# Reading a minibinder's interface with a SAF domain-containing protein

The starting design was a 78-residue minibinder that lay with its first helix against a SAF domain-containing protein from Alphaproteobacteria. All structures and binding outcomes here were computed, not measured.

Target sequence: MPLVEPAFILIHPLDNVLVCCRHCEPGLAVQIDGVCETLREPIGVGHKIARRPLAPGESVVKYGAPIGSVTVAVPTGGHVHGHNMRSDYLDSHTRQTANLREETQ

Starting binder: GEEEIRKMMREGFKLLIREILLADEKLKKKKFNKSKLAKRLANEAVKVAKSRKAYPKFIKKAEKELGISLKEYGLPDF

Here is the predicted structure of the unmutated complex.
């Protein structure tokens, strides 16, 4: 569980990303699951960083649900955003709904 | 269990929304109770957070109410 007023929060225990709650400059040291990582780029409020290493094609989980996938490898603490992530929910929500089966719910 | 997870999500959304309201150049100048609005929007967000259909609708409604785009703050990327 993050401490009160942390820079990054875990919204759901199953998430593989943390959500930024304060604008952060590169060089800021953050604790991610007890491991110290240093931010490499500016991270804006509401943006995501990887909670652990993510492999190319791996699903991004936010709110306990898949929301997209990374297109390249992203290290722990790396910014996950439009430059390295494809959202699965823009125009594809109908396709995803059609592919969902009873066993996934 | 589920109540603890929901409580954590609500606090996360509240903190995030409050920071947006305090940081936005248009909204930080306006006189209104930012903490109270963040609490209300967080309660709404938690109800729809896992819904692929309802969460984007909530975001669009919030953008209309606030008069700002939330894409800059990462919220619409679900």
């Amino acid at each position: 569980m993050p401490l009160v007023e942390p820079a990054f929060i875990l919204i759901h225990p199953l998430d593989n990303v943390l959500v930024c709650c304060r604008h952060c400059e590169p060089g800021l040291a953050v604790q991610i699951d007890g491991v110290c990582e240093t931010l490499r780029e500016p991270i804006g409020v509401g943006h995501k960083i990887a909670r652990r290493p993510l492999a190319p094609g791996e699903s991004v989980v936010k709110y306990g649900a898949p929301i997209g996938s990374v297109t390249v490898a992203v290290p722990t603490g790396g910014h996950v955003h439009g430059h390295n992530m494809r959202s699965d929910y823009l125009d594809s929500h109908t396709r995803q709904t059609a592919n969902l089966r009873e066993e996934t719910q | 269990g589920e109540e603890e997870i929901r409580k954590m999500m609500r606090e996360g959304f509240k903190l995030l929304i409050r920071e947006i309201l305090l940081a936005d150049e248009k909204l930080k100048k306006k006189k209104f109770n930012k903490s109270k609005l963040a609490k209300r929007l967080a309660n709404e967000a938690v109800k729809v957070a896992k819904s692929r259909k309802a969460y984007p609708k909530f975001i669009k409604k919030a953008e209309k109410e606030l008069g700002i785009s939330l894409k800059e703050y990462g919220l619409p990327d679900f």

Along helix 1, binder Ile5 and Met8 rested on target His12 and Pro13, and binder Leu16 on target Val19 and Gly46. Binder Met9, Phe13, Ala49, Lys50 and Tyr55 gathered around target Tyr63. The binder's C-terminal loop ran past target Val45 to Lys48 and reached Lys62 and Ile67. Each mutant was made from the incumbent, the best design so far.

## The helical face

The first mutant, Arg52Phe, replaced a helix 3 arginine that leaned on target Tyr89. Introducing it decreased predicted affinity, and the binder could not be placed reliably. A ring beside a tyrosine may look attractive, but arginine's reach or polar tip perhaps mattered more.

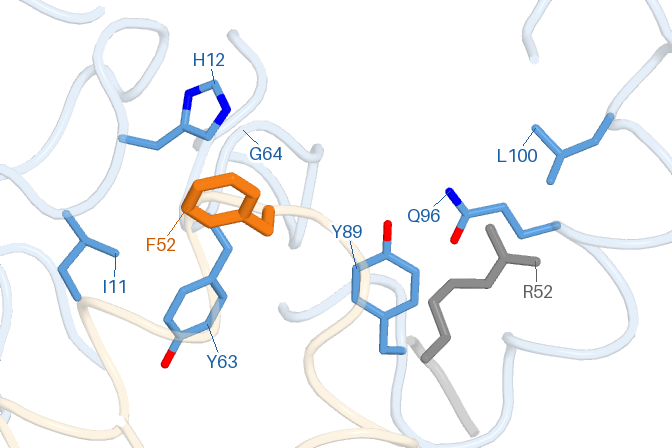
Arg52Phe laid onto the starting pose near target Tyr63 and Tyr89, with the old side chain gray, the new one orange and target residues blue. Throughout, dashed lines are the polar contacts of just the one model drawn; the text follows the consensus of the predictions, so the two can differ.

Phe13Trp+Leu16Ser altered helix 1, where Phe13 touched target Tyr63 and Leu16 covered target Val19 and Gly46. After these changes, the binder was predicted to hold on more loosely than the incumbent. Its position became uncertain. Serine may have uncovered a hydrophobic patch, or tryptophan may have crowded its neighbours.

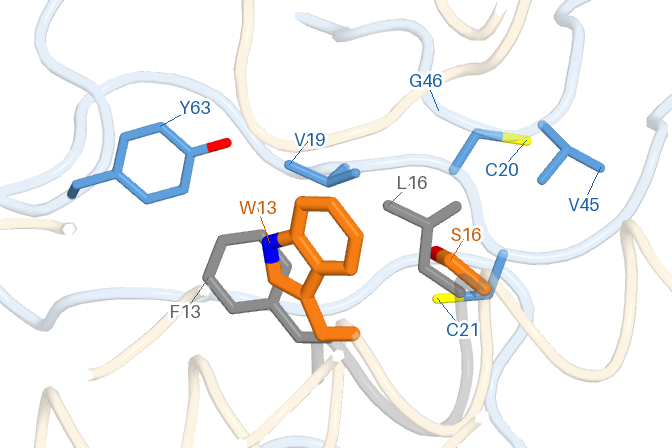
Phe13Trp+Leu16Ser laid onto the starting pose, with target Val19, Gly46 and Tyr63.

## The C-terminal loop and the charged edges

Glu19Asp+Asp77Glu shortened one acid and lengthened another. Glu19, in helix 1, touched target Cys21 and paired with target Arg22, while loop residue Asp77 formed salt bridges with target Lys48 and Lys62. With these changes, the modelled hold loosened, and no dependable arrangement emerged. Both charges were preserved, which suggested that side-chain length mattered at one site or both.

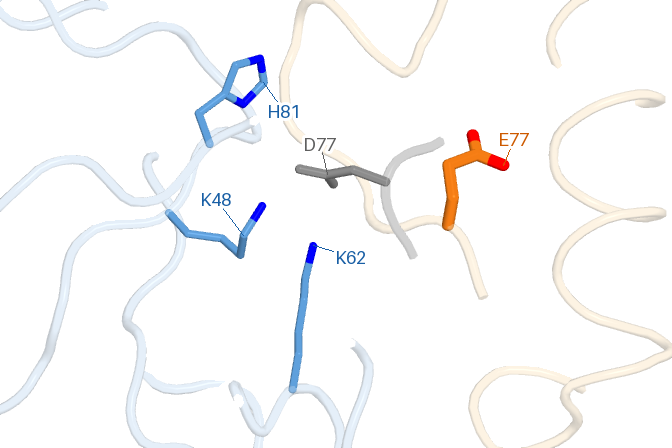
Asp77Glu laid onto the starting pose beside target Lys48 and Lys62.

Tyr73Leu+Asp77Gln neutralized that lysine-paired aspartate and replaced a loop tyrosine that lay against target Val45, its backbone bonded to that of target Gly46. Benchmarked against the incumbent, this mutant ranked lower for predicted binding. Its placement was unreliable, and either the lost ring or the altered acid could have been responsible.

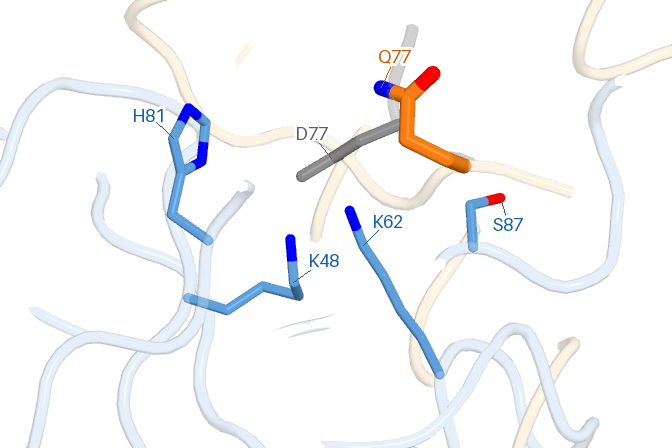
Asp77Gln laid onto the starting pose near target Lys48, Lys62 and His81.

Asp77Ser alone exchanged the same salt-bridging acid for a small hydroxyl group. Introducing it greatly increased predicted affinity, making this the incumbent. Ser77 only grazed target Lys62, but binder Met8 gained contact with target Leu10, binder Leu15 met target Glu5, and binder Arg52 hydrogen-bonded to the backbone of target Pro66. The benefit may have come from the whole binder settling differently.

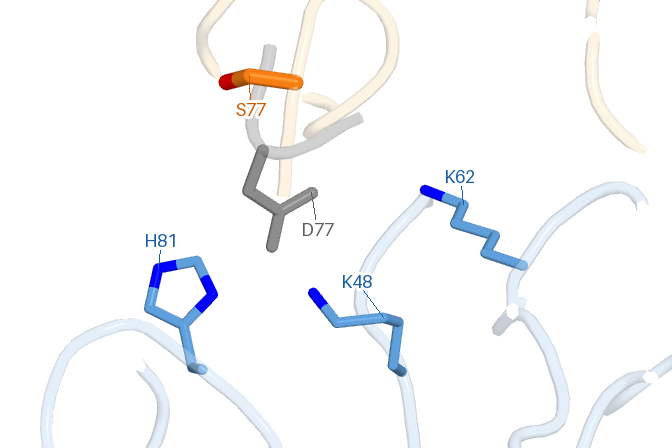
Asp77Ser beside target Lys48, Lys62 and His81.

Glu72Lys+Ser77Asp restored the aspartate near target Lys62 and reversed the charge of a loop residue that brushed target Val45 and His47. Afterwards, the binder was expected to hold on about as tightly as the incumbent, which stayed. Asp77 regained both salt bridges, and Lys72 made a backbone hydrogen bond with target His47. Aspartate was thus not always a liability, though the contacts did not explain why.

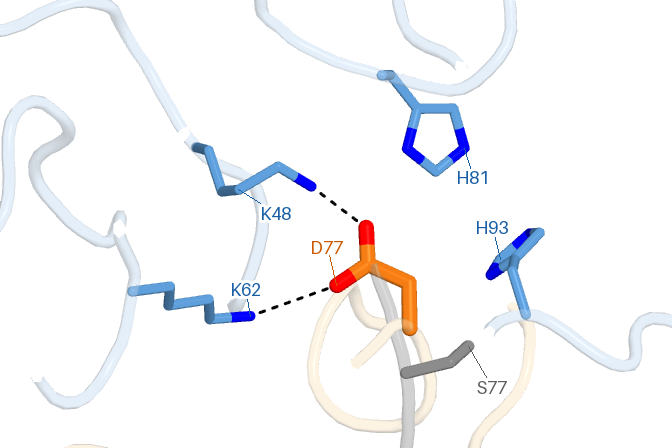
Ser77Asp among target Lys48, Lys62, His81 and His93.

Pro56Arg+Ser77Asp combined the same reversion with replacement of a helix 3 proline that had no consistent target partner. With this pair, the predicted hold loosened sharply, leaving no trustworthy pose. Giving up serine may simply have undone its earlier benefit, so the arginine could not be judged separately.

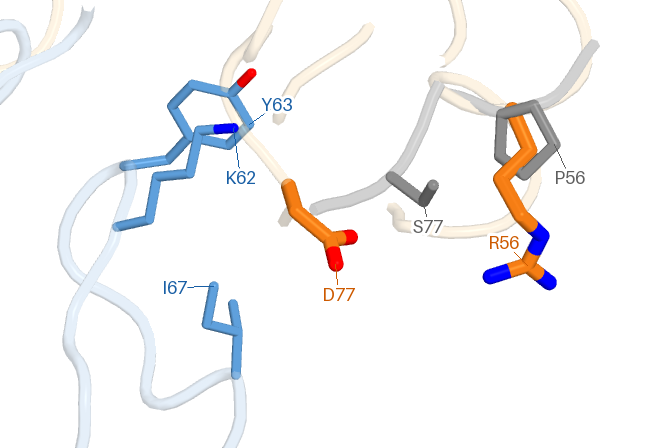
Pro56Arg+Ser77Asp laid onto the incumbent's pose, with target Lys62, Tyr63 and Ile67.

Glu19Asn+Ser77Thr enlarged the serine near target Lys62 and neutralized Glu19, which touched target Cys21 and now sat near the similarly negative target Glu5. Set against the incumbent, it ranked about equally for predicted binding and was not kept. Asn19 retained the cysteine contact and hydrogen-bonded to target Glu5, while Thr77 met target Ile67. Tidier local chemistry brought no clear gain.

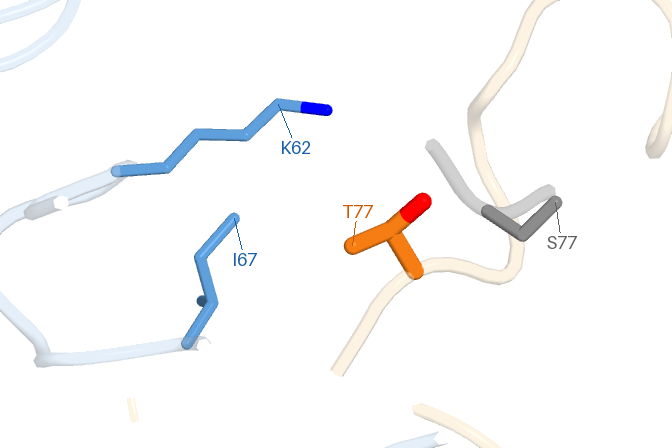
Ser77Thr beside target Lys62 and Ile67.

Ile17Leu+Arg52Leu changed a helix 1 residue without a regular target contact, along with the arginine bonded to the backbone of target Pro66. Introducing the pair greatly decreased predicted affinity, and the binder's placement became doubtful. Leucine's side chain, like phenylalanine's, cannot donate a hydrogen bond, making position 52 the likelier cause, although Ile17Leu could have disturbed the fold.

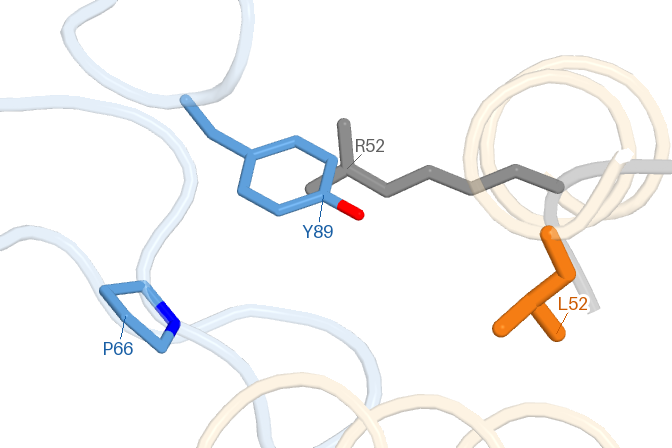
Arg52Leu near target Pro66 and Tyr89.

Arg18Lys+Phe78Ile altered a helix 1 arginine salt-bridged to target Glu5 and the terminal residue, which made a backbone hydrogen bond with target Lys48. After these changes, the modelled binder held on far more loosely than the incumbent and found no convincing position. Lysine's shorter reach or the missing ring could each have contributed.

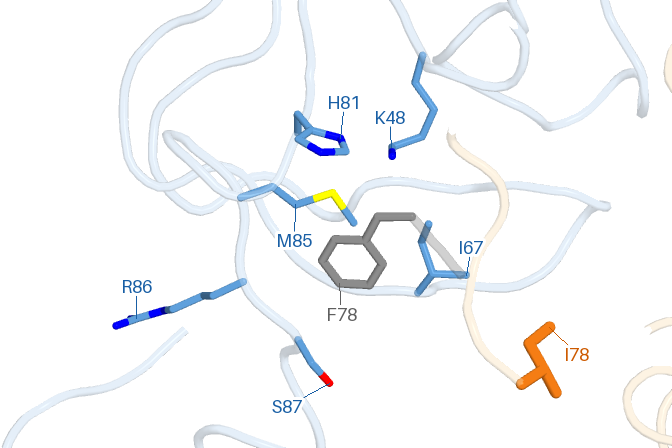
Phe78Ile laid onto the incumbent's pose near target Lys48, Ile67 and Met85.

## Target Tyr63 and the length of helix 1

Ala45Phe+Ser77Asp enlarged a helix 2 alanine that made no lasting target contact and returned aspartate to the site near target Lys62. With both, the predicted hold tightened greatly, and the mutant became the incumbent. Phe45 settled against target Tyr63 as binder Phe13 and Ala49 left it, and Asp77 paired with target Lys62. This sequence differed from the start only by Ala45Phe, so the ring deserved the credit, probably for giving the tyrosine a broad hydrophobic partner.

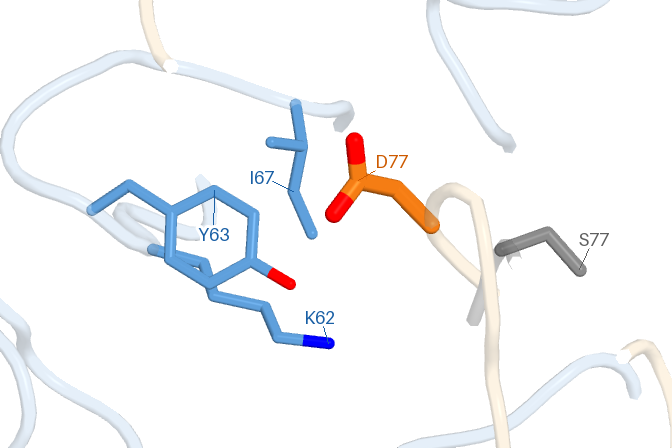
Ser77Asp near target Lys62, Tyr63 and Ile67.

Glu19Ala+Pro76Asp trimmed the glutamate on target Cys21 and replaced a loop proline that skimmed target Tyr89. Compared with the incumbent, it ranked higher for predicted binding, and both changes were carried forward. Ala19 still touched target Cys21, although binder Leu15 no longer did, and Asp76 lightly met target Tyr89 and Leu90. Removing a charge near target Glu5 or freeing the loop might have helped, but the earlier Asn19 mutant had also removed that charge without a net gain.

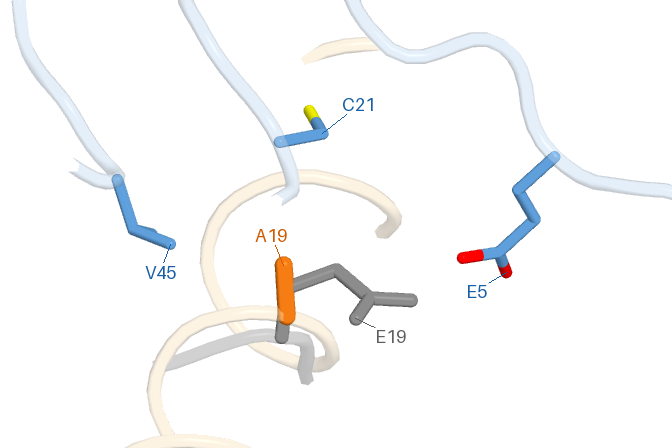
Glu19Ala near target Glu5, Cys21 and Val45.

Met8Trp+Phe78Trp enlarged two well-surrounded residues: Met8 in helix 1 spanned target Leu10 to Pro13, and Phe78 now nestled among target Tyr63, Ala65, Ile67 and Tyr89. Introducing the tryptophans sharply decreased predicted affinity. Trp8 kept only target Leu10 and Pro13, Trp78 touched target Ala65 and Leu90, and binder Met9 lost target Ile11. One or both rings were probably too bulky to seat closely.

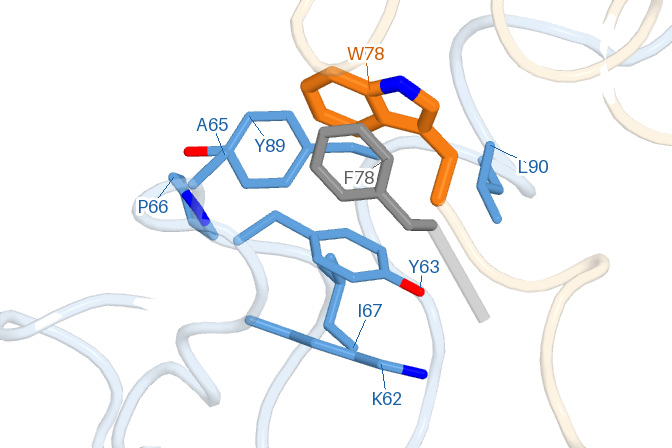
Phe78Trp among target Tyr63, Ala65, Ile67, Tyr89 and Leu90.

Ile5Tyr+Phe45Asp changed the helix 1 isoleucine on target His12 and Pro13 and the ring on target Tyr63. Afterwards, the binder was predicted to hold on much more loosely than the incumbent, with no reliable pose. Replacing a hydrophobic ring with a small acid was a plausible cause, though Tyr5 might also have fitted poorly.

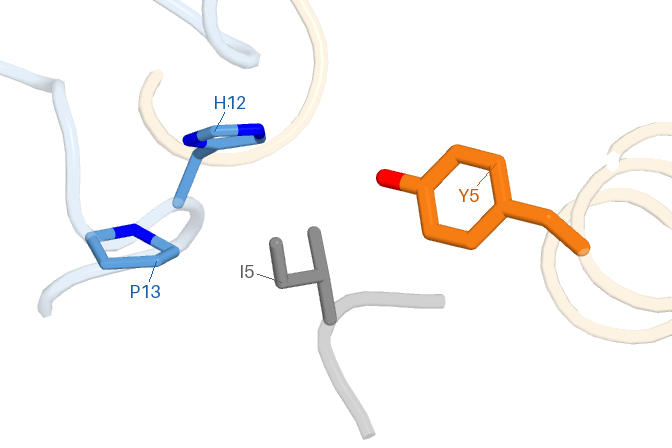
Ile5Tyr laid onto the incumbent's pose beside target His12 and Pro13.

Phe45Tyr+Phe78Val altered both phenylalanines touching target Tyr63, adding a hydroxyl to one and shrinking the other. With these changes, the computed hold loosened greatly. Tyr45 merely brushed target Ile11 and Tyr63, and Val78 scarcely reached target Ile67. Binder Met9 and Tyr55 also lost target Tyr63. New contacts from binder Arg18 to target Glu5 and binder Asp77 to target Ile67 apparently could not offset the disrupted aromatic cluster.

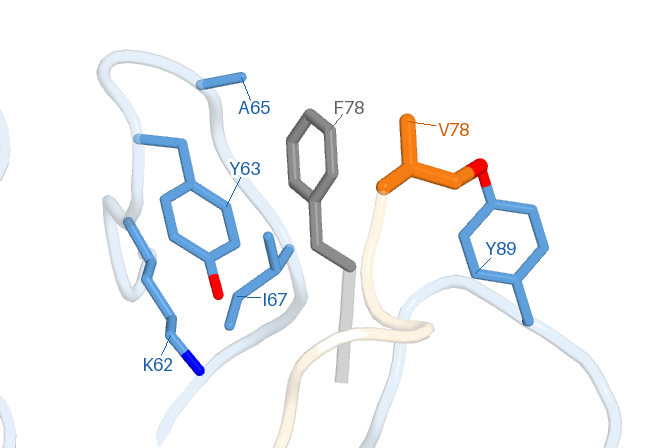
Phe78Val near target Tyr63, Ala65, Ile67 and Tyr89.

## The rim near target His47 and Tyr89

Glu72Lys, now alone, reversed the charge of a loop residue that made a backbone hydrogen bond with target His47. Benchmarked against the incumbent, it ranked about equally for predicted binding and was not adopted. The bond persisted, suggesting that the sign of the charge mattered little here.

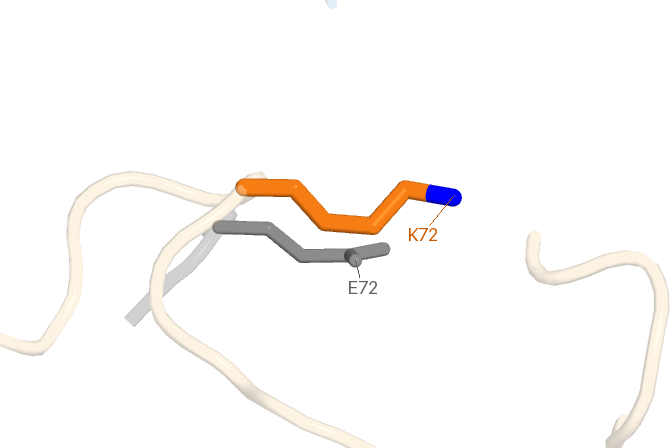
Glu72Lys, with no target residue close enough to draw.

Glu72Tyr put a ring at the same position, next to target His47. Introducing it decreased predicted affinity. The hydrogen bond gave way to glancing contact with target Val45 and His47, and binder Met8 lost target His12. A side chain can affect even a backbone contact, here perhaps by shifting the loop.

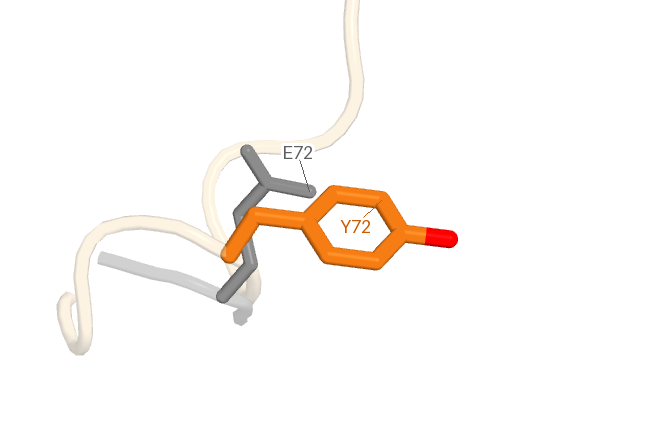
Glu72Tyr, with no target residue within drawing range.

Asn33Asp+Pro56Arg changed a loop asparagine lacking any stable target contact and the helix 3 proline, which by now rested on target Tyr89. After these changes, the binder was predicted to hold on more tightly than the incumbent, and both were kept. Arg56 stayed against target Tyr89, Asp33 still had no regular partner, and binder Asp77 gained close contact with target Lys62 and Ile67. Arginine's long side chain may have suited the tyrosine in this background, unlike in the earlier Pro56Arg mutant, but neither change was isolated.

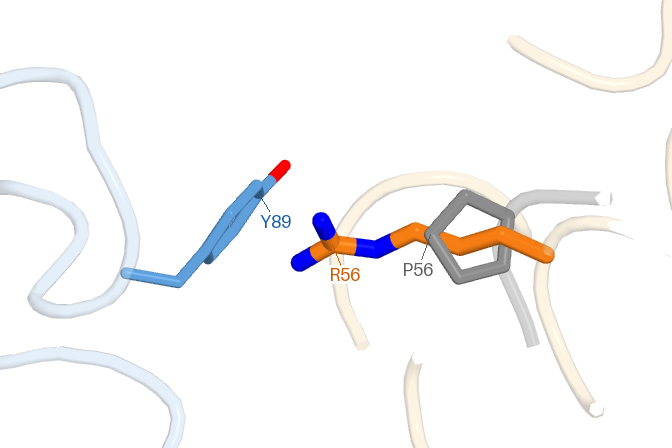
Pro56Arg beside target Tyr89.

## The whole interface

That mutant was the best overall and ranked far above the start for predicted binding. It carried Glu19Ala+Asn33Asp+Ala45Phe+Pro56Arg+Pro76Asp, with position 77 back at its original aspartate.

Final binder: GEEEIRKMMREGFKLLIRAILLADEKLKKKKFDKSKLAKRLANEFVKVAKSRKAYRKFIKKAEKELGISLKEYGLDDF

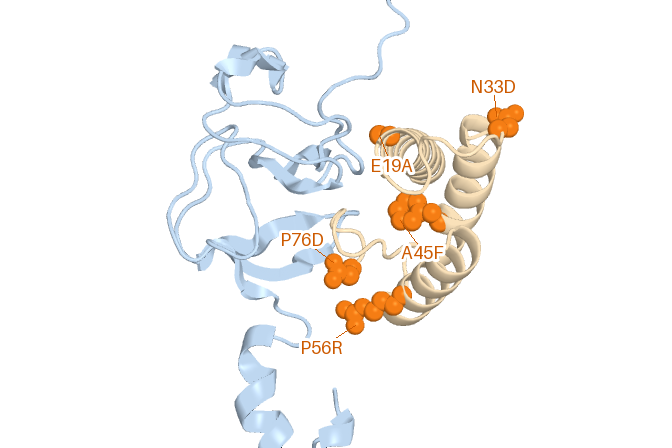
The final complex, with the target pale blue, the binder pale orange and side chains that differ from the start as orange spheres.

The predictions favored a binder that enclosed target Tyr63 with phenylalanines at 45 and 78, supported by Met9 and a hydrogen bond from Tyr55; the evidence was clearest for Phe45. They also favored medium-sized hydrophobic residues along helix 1, with Ile5 and Met8 over target His12 and Pro13 and Leu16 on target Val19. Alanine sufficed at binder position 19.

Around that core, the preferred design paired binder Arg18 with target Glu5, binder Arg52 with the backbone of target Pro66, and binder Arg56 with target Tyr89. Binder Asp77 bridged target Lys48 and Lys62, although serine had done much better in the starting background. Binder position 72 accepted glutamate or lysine.

The predictions argued directly against phenylalanine at binder position 52 and tyrosine at 72. With less certainty, because the changes came in pairs, they also discouraged tryptophan at 8 or 78, smaller side chains at 78, leucine at 52, and added polarity at 16 or 45.